This site on the addiction module toxin RelE, from Bacillota, poses a problem of mixed chemistry. Its largely helical surface sets lysines, acidic groups and amides beside tyrosine rings and a proline, so a binder has to cover nonpolar surface while compensating polar groups for the water they lose.

Target sequence: MRILYKNETAKKQFCSEYKKRWRYPEQVKKKLESAENYIRNAKSLMDIANYIPFHFEHLKGDRKDEWSIRLGNTGYRVTMIPCDNDGNEITEGDILAQCKMIKIVKVTEVSNHYE

Starting minibinder, 85 residues: HYSRRERRRILRRYQRRFNQLAARIERNIGAPGGGVFRDLQQAQFVVDVFDDLYAETGDRGFKRAYDRSHDRFNALFRARRRAQQ

The predicted pose of the binder on its target:
């Protein structure tokens, strides 16, 4: 799949080219490397949604356009917005019903979800 | 709640599975189609199982298996991506 980024912060958090700039725990960095490689080799969002260890989950409230994957047991997650083939955010319809057709995700954040 | 014998049996089973998948991925690294990707998915699942078993048991054997398989696996992903360009 193609990966877009909400902003330069999201790019620096997720993209492996910027490993020196993030001070995440070593296990989080390993999980990020694996997640980046998986998503770039995935055919569509269906491969992300069906990968049980990711726990692909729809966010709620102000972040209702976003979906998350878990980075193992680290307490960290990656959030993303599914995009159409033009790179526009998909804000309507059933994402899971469309997942085979979704070839682009926009990474929004890498965060520690456990506070 | 896993005995040492059980942990060793689980470790050997998943290590064999990972090695089989990695070897098949390497043989087919340039092949078209989704078969290599499915093998990569299954291999990554084994890597993640080692990590989960380490988190559950604290057994350093699973930590070492995770670290070694993680590195080999991500190298295979990168090699597959290069072969498809």
């Amino acid at each position: 799949m193609r990966i877009l980024y909400k902003n330069e912060t999201a790019k620096k958090q997720f993209c492996s080219e910027y490993k020196k700039r993030w001070r995440y725990p070593e296990q989080v960095k390993k999980k990020l490397e694996s997640a980046e490689n998986y998503i770039r080799n995935a055919k569509s969002l269906m491969d992300i949604a069906n990968y049980i260890p990711f726990h692909f989950e729809h966010l709620k409230g102000d972040r209702k356009d976003e979906w998350s994957i878990r980075l193992g047991n680290t307490g960290y997650r990656v959030t993303m917005i599914p995009c159409d083939n033009d790179g526009n955010e998909i804000t309507e319809g059933d994402i899971l019903a469309q997942c085979k057709m979704i070839k682009i995700v926009k990474v929004t954040e890498v965060s520690n979800h456990y506070e | 709640h896993y005995s040492r014998r059980e942990r060793r049996r689980i470790l050997r089973r998943y290590q064999r599975r990972f090695n089989q998948l990695a070897a098949r991925i390497e043989r087919n690294i340039g092949a078209p189609g989704g078969g290599v990707f499915r093998d990569l998915q299954q291999a990554q699942f084994v890597v993640d199982v080692f990590d989960d078993l380490y988190a559950e048991t604290g057994d350093r054997g699973f930590k070492r298996a995770y670290d070694r398989s993680h590195d080999r696996f991500n190298a295979l992903f990168r090699a597959r991506r290069r072969a498809q360009q």

Structures and outcomes alike are computed, so every verdict on binding is a prediction from a modelled interface, not a measurement. The binder faces the target with helices 2 and 3. Each design alters the parent sequence, meaning the best binder so far.

## Design 1: position 77

One would expect the p.Phe77Tyr variant to bind more tightly than the starting sequence. On helix 3, phenylalanine lies against target Asn37, Tyr38 and Asn41, while tyrosine keeps only the asparagines. Its hydroxyl may suit these polar neighbours, but no new hydrogen bond explains the gain. The change is carried forward.

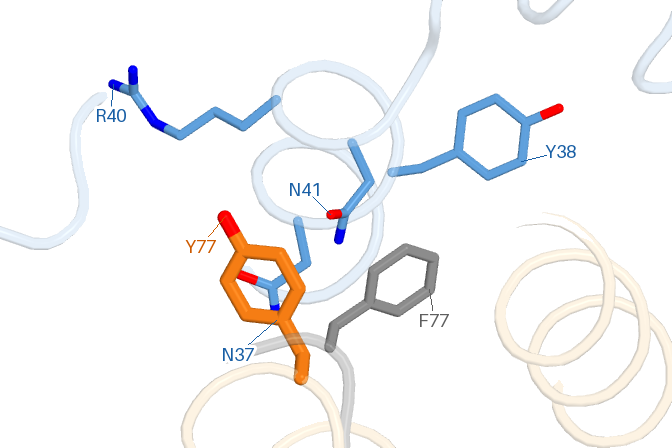
The p.Phe77Tyr change, old side chain gray and new orange, with target Asn37, Tyr38, Arg40 and Asn41 in blue. Throughout, dashed lines are the polar contacts of just the one model drawn; the text follows the consensus of the predictions, so the two can differ.

## Design 2: positions 55, 74 and 77

For p.Ala55Asp with p.Asn74Gln and p.Tyr77Phe, predicted affinity falls relative to the parent sequence. Binder positions 74 and 77 keep their partners. Where alanine rested against target Asn73, binder Asp55 forms a hydrogen bond, but binder Asp52 loses its own, suggesting an exchange of partners. No single change can be blamed, and none is kept.

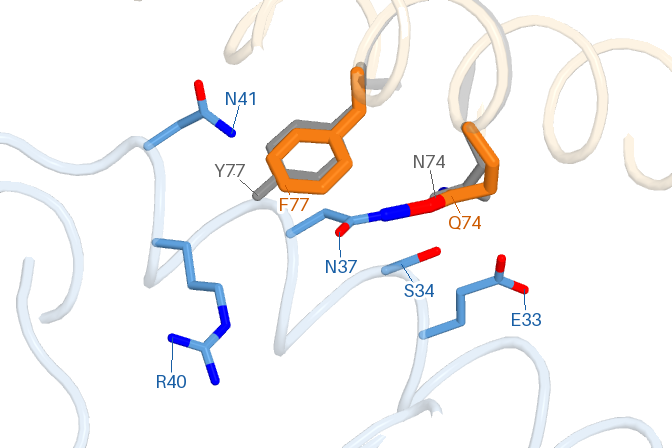
Changes p.Asn74Gln and p.Tyr77Phe, with target Glu33, Asn37 and Asn41.

## Design 3: position 34

If p.Gly34Lys is introduced, the predicted verdict is essentially unaltered binding. Either residue at this helix 2 position only grazes target Lys43, probably too lightly for the added charge to matter. The parent sequence stays.

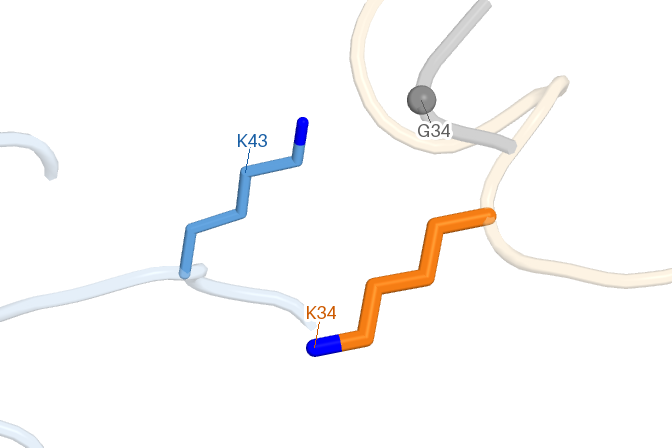
The p.Gly34Lys change, with target Lys43.

## Design 4: positions 38, 44 and 51

Together, p.Arg38Leu, p.Gln44Arg and p.Asp51Ser appear severely detrimental to predicted binding. In the parent sequence, Arg38 sits near target Lys43, Gln44 engages target Ser34, Tyr38 and Tyr51, and Asp51 bonds to target Gln27 and Lys31. The variant cannot be placed reliably. Removing an acid and inserting arginine near target Lys31 is a plausible cause, and the set is dropped.

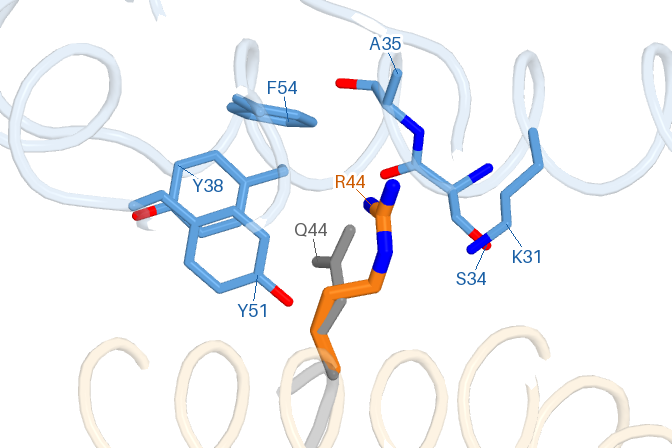
The p.Gln44Arg change, overlaid on the parent pose, with target Lys31, Ser34, Tyr38 and Tyr51.

## Design 5: position 81

With p.Arg81Leu, the modelled complex seems more tightly bound. The arginine, late in helix 3, has no lasting partner, whereas leucine settles against target Arg40 and Asn41. It may gain by covering their hydrocarbon portions without bringing a positive charge, although contacts also shift elsewhere. This becomes the parent sequence.

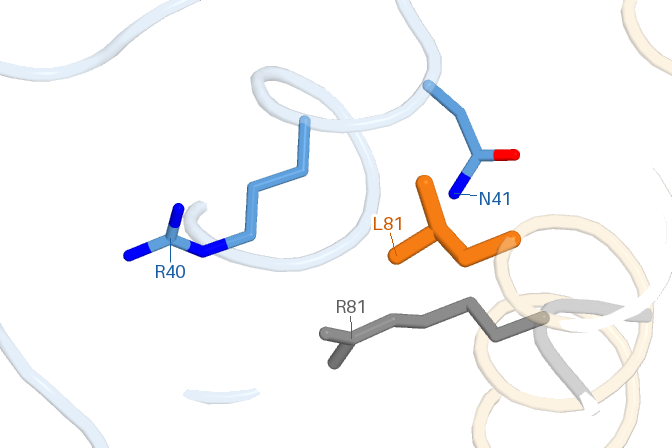
The p.Arg81Leu change, with target Arg40 and Asn41.

## Design 6: position 41

One would expect p.Gln41Met to bind more weakly than the parent sequence. The helix 2 glutamine touches target Tyr38 and hydrogen-bonds to it. Methionine contacts target Tyr38 and Tyr51 but loses that bond, suggesting that nonpolar contact cannot replace the amide here. Glutamine stays.

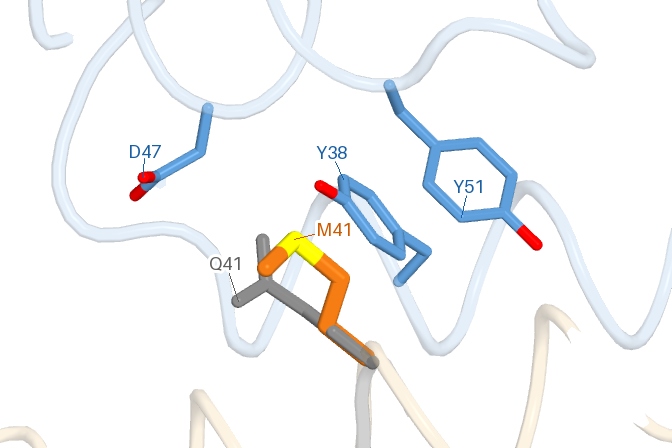
The p.Gln41Met change, with target Tyr38, Asp47 and Tyr51.

## Design 7: positions 41, 51 and 74

For p.Gln41Val with p.Asp51Gln and p.Asn74Tyr, predicted affinity falls steeply. The original side chains supply, respectively, a hydrogen bond to target Tyr38, a salt bridge to target Lys31, and hydrogen bonds to target Ser34 and Asn37. No trustworthy arrangement emerges, perhaps because polar pairing is disturbed on both helices at once. The changes are discarded.

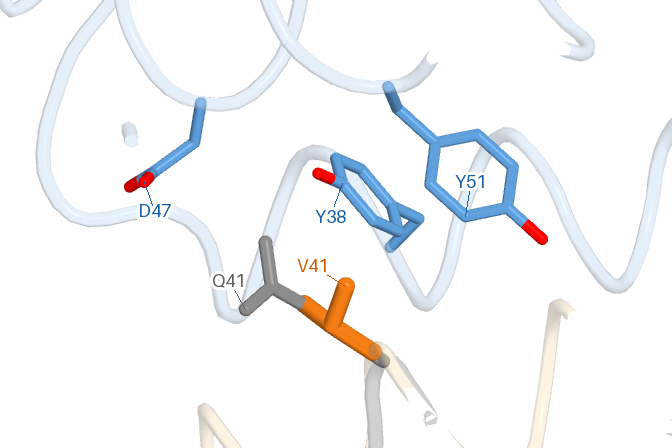
The p.Gln41Val change, overlaid on the parent pose, with target Tyr38, Asp47 and Tyr51.

## Design 8: position 64

If p.Arg64Gln is introduced, the computed verdict is much the same binding. Neither side chain at this helix 3 position holds a target contact, so its charge seems dispensable. The parent sequence stands.

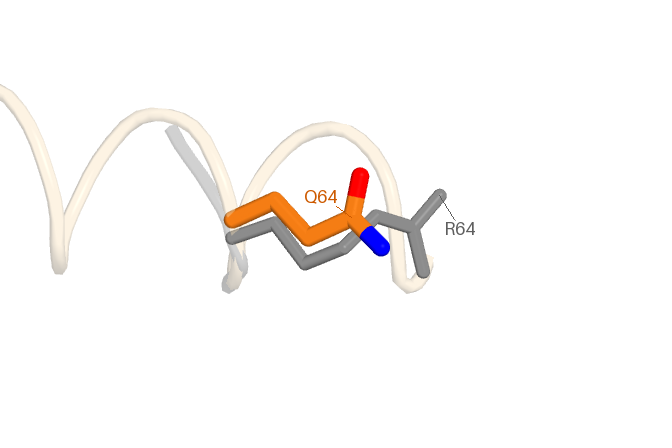
The p.Arg64Gln change, with no target residue near enough to draw.

## Design 9: positions 7, 73 and 81

The combination of p.Arg7Asn, p.Phe73Leu and p.Leu81Arg appears beneficial to predicted binding. Binder position 7, on helix 1, remains unengaged, and position 73 loses a faint touch on target Ser34. The restored Arg81 merely brushes target Asn37, giving up leucine's packing.

Elsewhere, binder Arg38 gains a salt bridge to target Asp47, and binder Gln44 gains packing on target Ser34 and a hydrogen bond to its backbone. Binder Asn74 lets go of target Glu33 and Ser34, and binder Arg78 of target Glu33. A resettling toward helix 2 may outweigh these losses, but no change can be credited alone. All three enter the parent sequence.

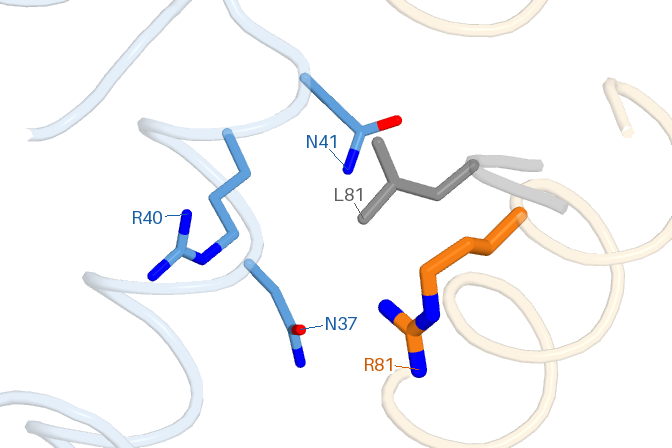
The p.Leu81Arg change, with target Asn37, Arg40 and Asn41.

## Design 10: positions 37, 41 and 48

With p.Phe37Trp, p.Gln41Leu and p.Asp48Tyr, the modelled complex seems far more loosely bound. Beforehand, binder Phe37 nestles among target Tyr38, Asn41, Ala42 and Asp47, binder Gln41 bonds to target Tyr38, and binder Asp48 links target Lys31 and Tyr51. The new geometry is uncertain, but extra bulk and lost polar pairing could both contribute. Nothing is retained.

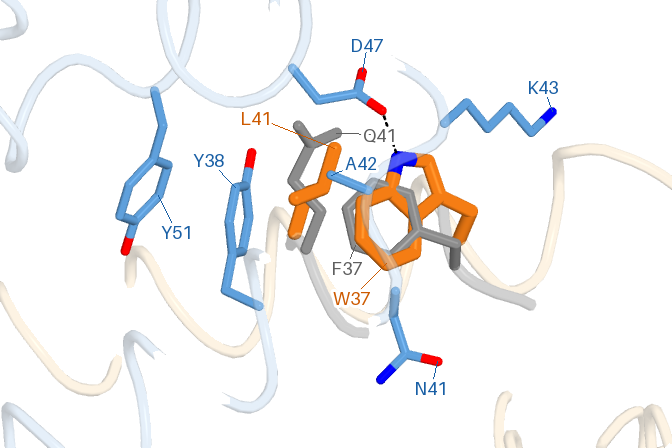
Changes p.Phe37Trp and p.Gln41Leu, with target Tyr38, Asn41, Ala42, Asp47 and Tyr51.

## Design 11: positions 2, 45 and 77

One would expect p.Tyr2Phe with p.Phe45Tyr and p.Tyr77Phe to bind about as tightly as the parent sequence. Binder position 2 stays free, position 45 keeps target Tyr51 and Pro53, and position 77 keeps its packing while adding a backbone hydrogen bond to target Asn41. Tyrosine's earlier advantage at 77 may depend on context or be offset here. The changes are not adopted.

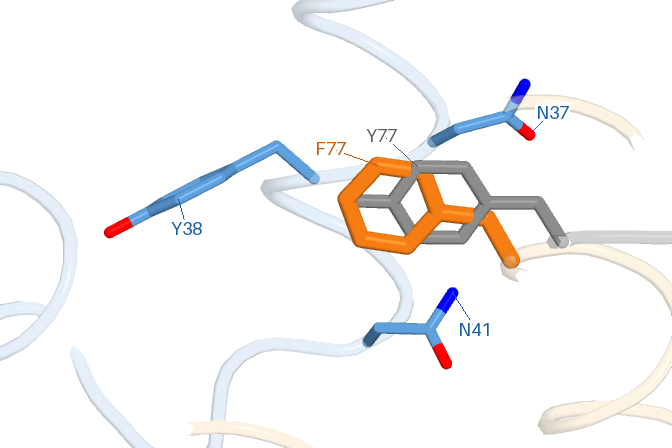
The p.Tyr77Phe change, with target Asn37, Tyr38 and Asn41.

## Design 12: positions 14, 49 and 74

For p.Tyr14Leu with p.Val49Arg and p.Asn74Gln, predicted affinity stays roughly level. Binder positions 14 and 49 remain without steady partners. The longer amide at 74 bonds to target Ser34 as well as Asn37, but binder Gln44 loses target Ser34 and binder Arg38 loses its salt bridge. These shifts may cancel, and the parent sequence stays.

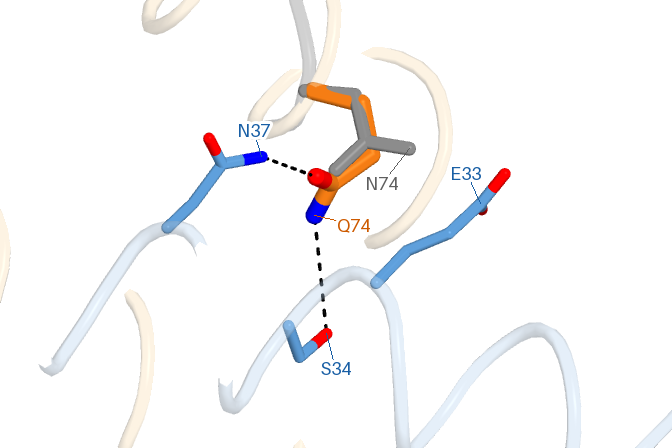
The p.Asn74Gln change, with target Glu33, Ser34 and Asn37.

## Design 13: position 66

If p.Tyr66Phe is introduced, the predicted verdict is no appreciable difference in binding. This helix 3 ring still leans on target Gln27 and Lys30, though no longer on Lys31, suggesting that the hydroxyl adds little. Tyrosine is retained.

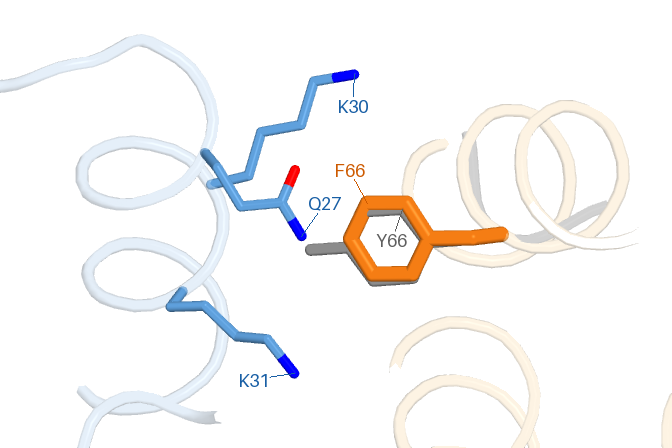
The p.Tyr66Phe change, with target Gln27, Lys30 and Lys31.

## Design 14: positions 22, 34 and 55

Together, p.Ala22Asp, p.Gly34Pro and p.Ala55Ser appear inconsequential for predicted binding. Binder position 22 stays out of contact, and position 34 still skims target Lys43. Binder Ser55 turns a glancing contact with target Asn73 into a hydrogen bond, which may do little more than replace one with water. The set is not kept.

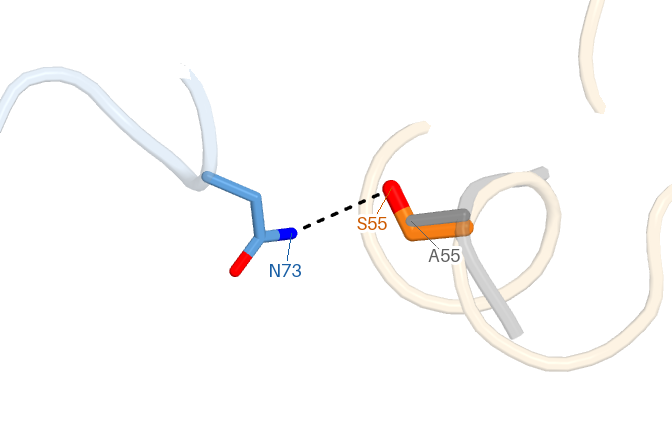
The p.Ala55Ser change, with target Asn73.

## Design 15: positions 37, 48 and 77

With p.Phe37Thr, p.Asp48Trp and p.Tyr77Leu, the modelled complex seems much more loosely bound. The changes remove the rings flanking target Tyr38 and Asn41 and put a bulky indole where an acid paired with target Lys31. Any of these could hurt, and no dependable structure is available to separate them. The parent sequence stands.

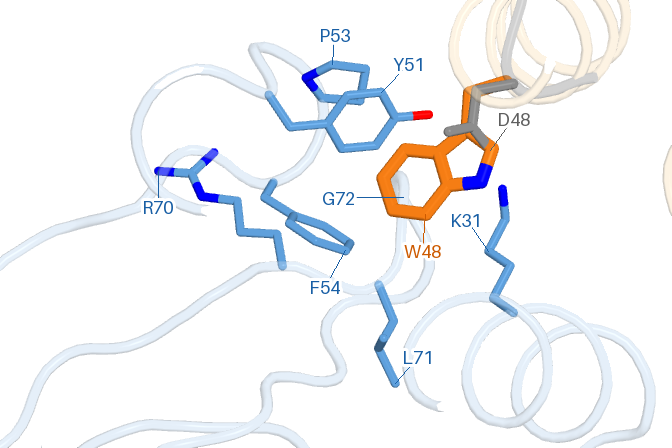
The p.Asp48Trp change, with target Lys31, Tyr51 and Pro53.

## Design 16: position 51

One would expect p.Asp51Gln to bind far more weakly than the parent sequence. On helix 2, glutamine still touches target Lys31, but a hydrogen bond replaces the salt bridge, and the bond to target Gln27 disappears. Binder Asp48 and Tyr66 also slip off target Pro53 and Gln27, respectively. This isolated change suggests that the carboxylate anchors the region, and it may help explain designs 4 and 7. Aspartate stays.

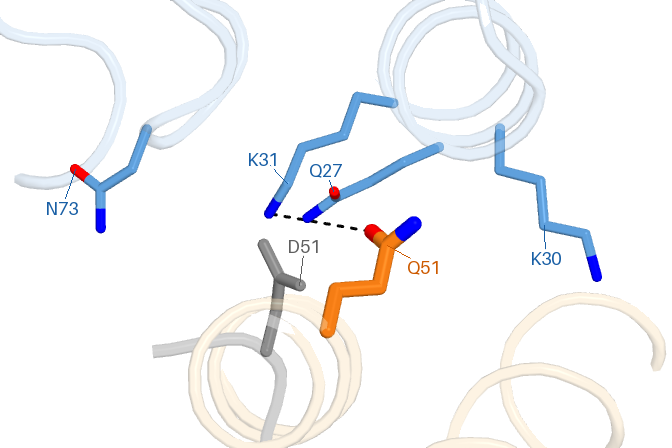
The p.Asp51Gln change, with target Gln27, Lys30, Lys31 and Asn73.

## Design 17: position 50

For p.Phe50Leu, predicted affinity stays about level. Despite adjoining binder Asp51, neither side chain engages the target steadily, probably because consecutive helical residues point in different directions. The change is not carried forward.

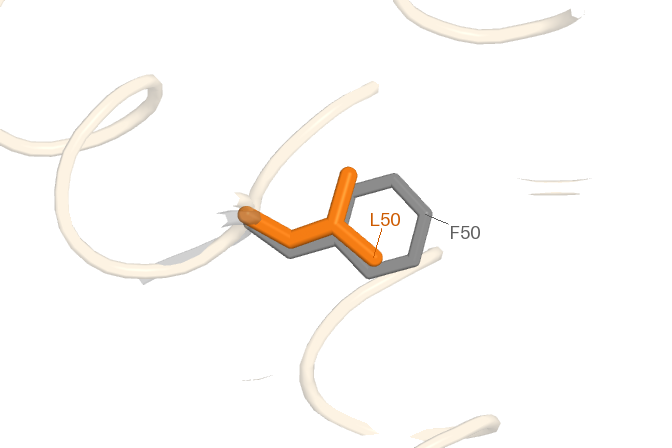
The p.Phe50Leu change, with no target residue near enough to draw.

## What the predictions favor

Design 9 is the best overall, with far better predicted binding than the start. Its net changes are p.Arg7Asn, p.Phe73Leu and p.Phe77Tyr.

Final sequence: HYSRRENRRILRRYQRRFNQLAARIERNIGAPGGGVFRDLQQAQFVVDVFDDLYAETGDRGFKRAYDRSHDRLNALYRARRRAQQ

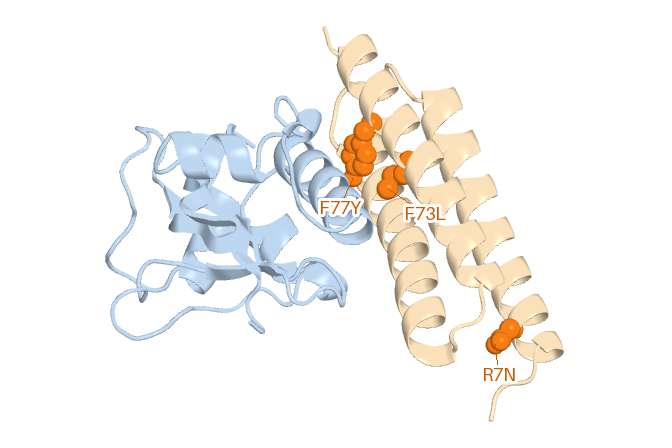
The final complex, target pale blue and binder pale orange, with side chains that differ from the start as orange spheres.

The predictions favor acids facing the target's lysines: binder Asp48 and Asp51 at target Lys31, and binder Asp67, never varied, at target Lys30. Around target Tyr38 and Tyr51 they favor the amides of binder Gln41 and Gln44, which combine packing with hydrogen bonding. Single changes support binder Asp51 and Gln41, while the case for the others rests on contacts or combined changes.

Aromatic rings complete the modelled interface, with binder Phe37 and Tyr77 flanking target Tyr38, and either phenylalanine or tyrosine serving at binder positions 45 and 66. The predictions argue against neutralizing binder Asp51, making binder Gln41 hydrophobic, or replacing several central residues at once with side chains of very different size or polarity.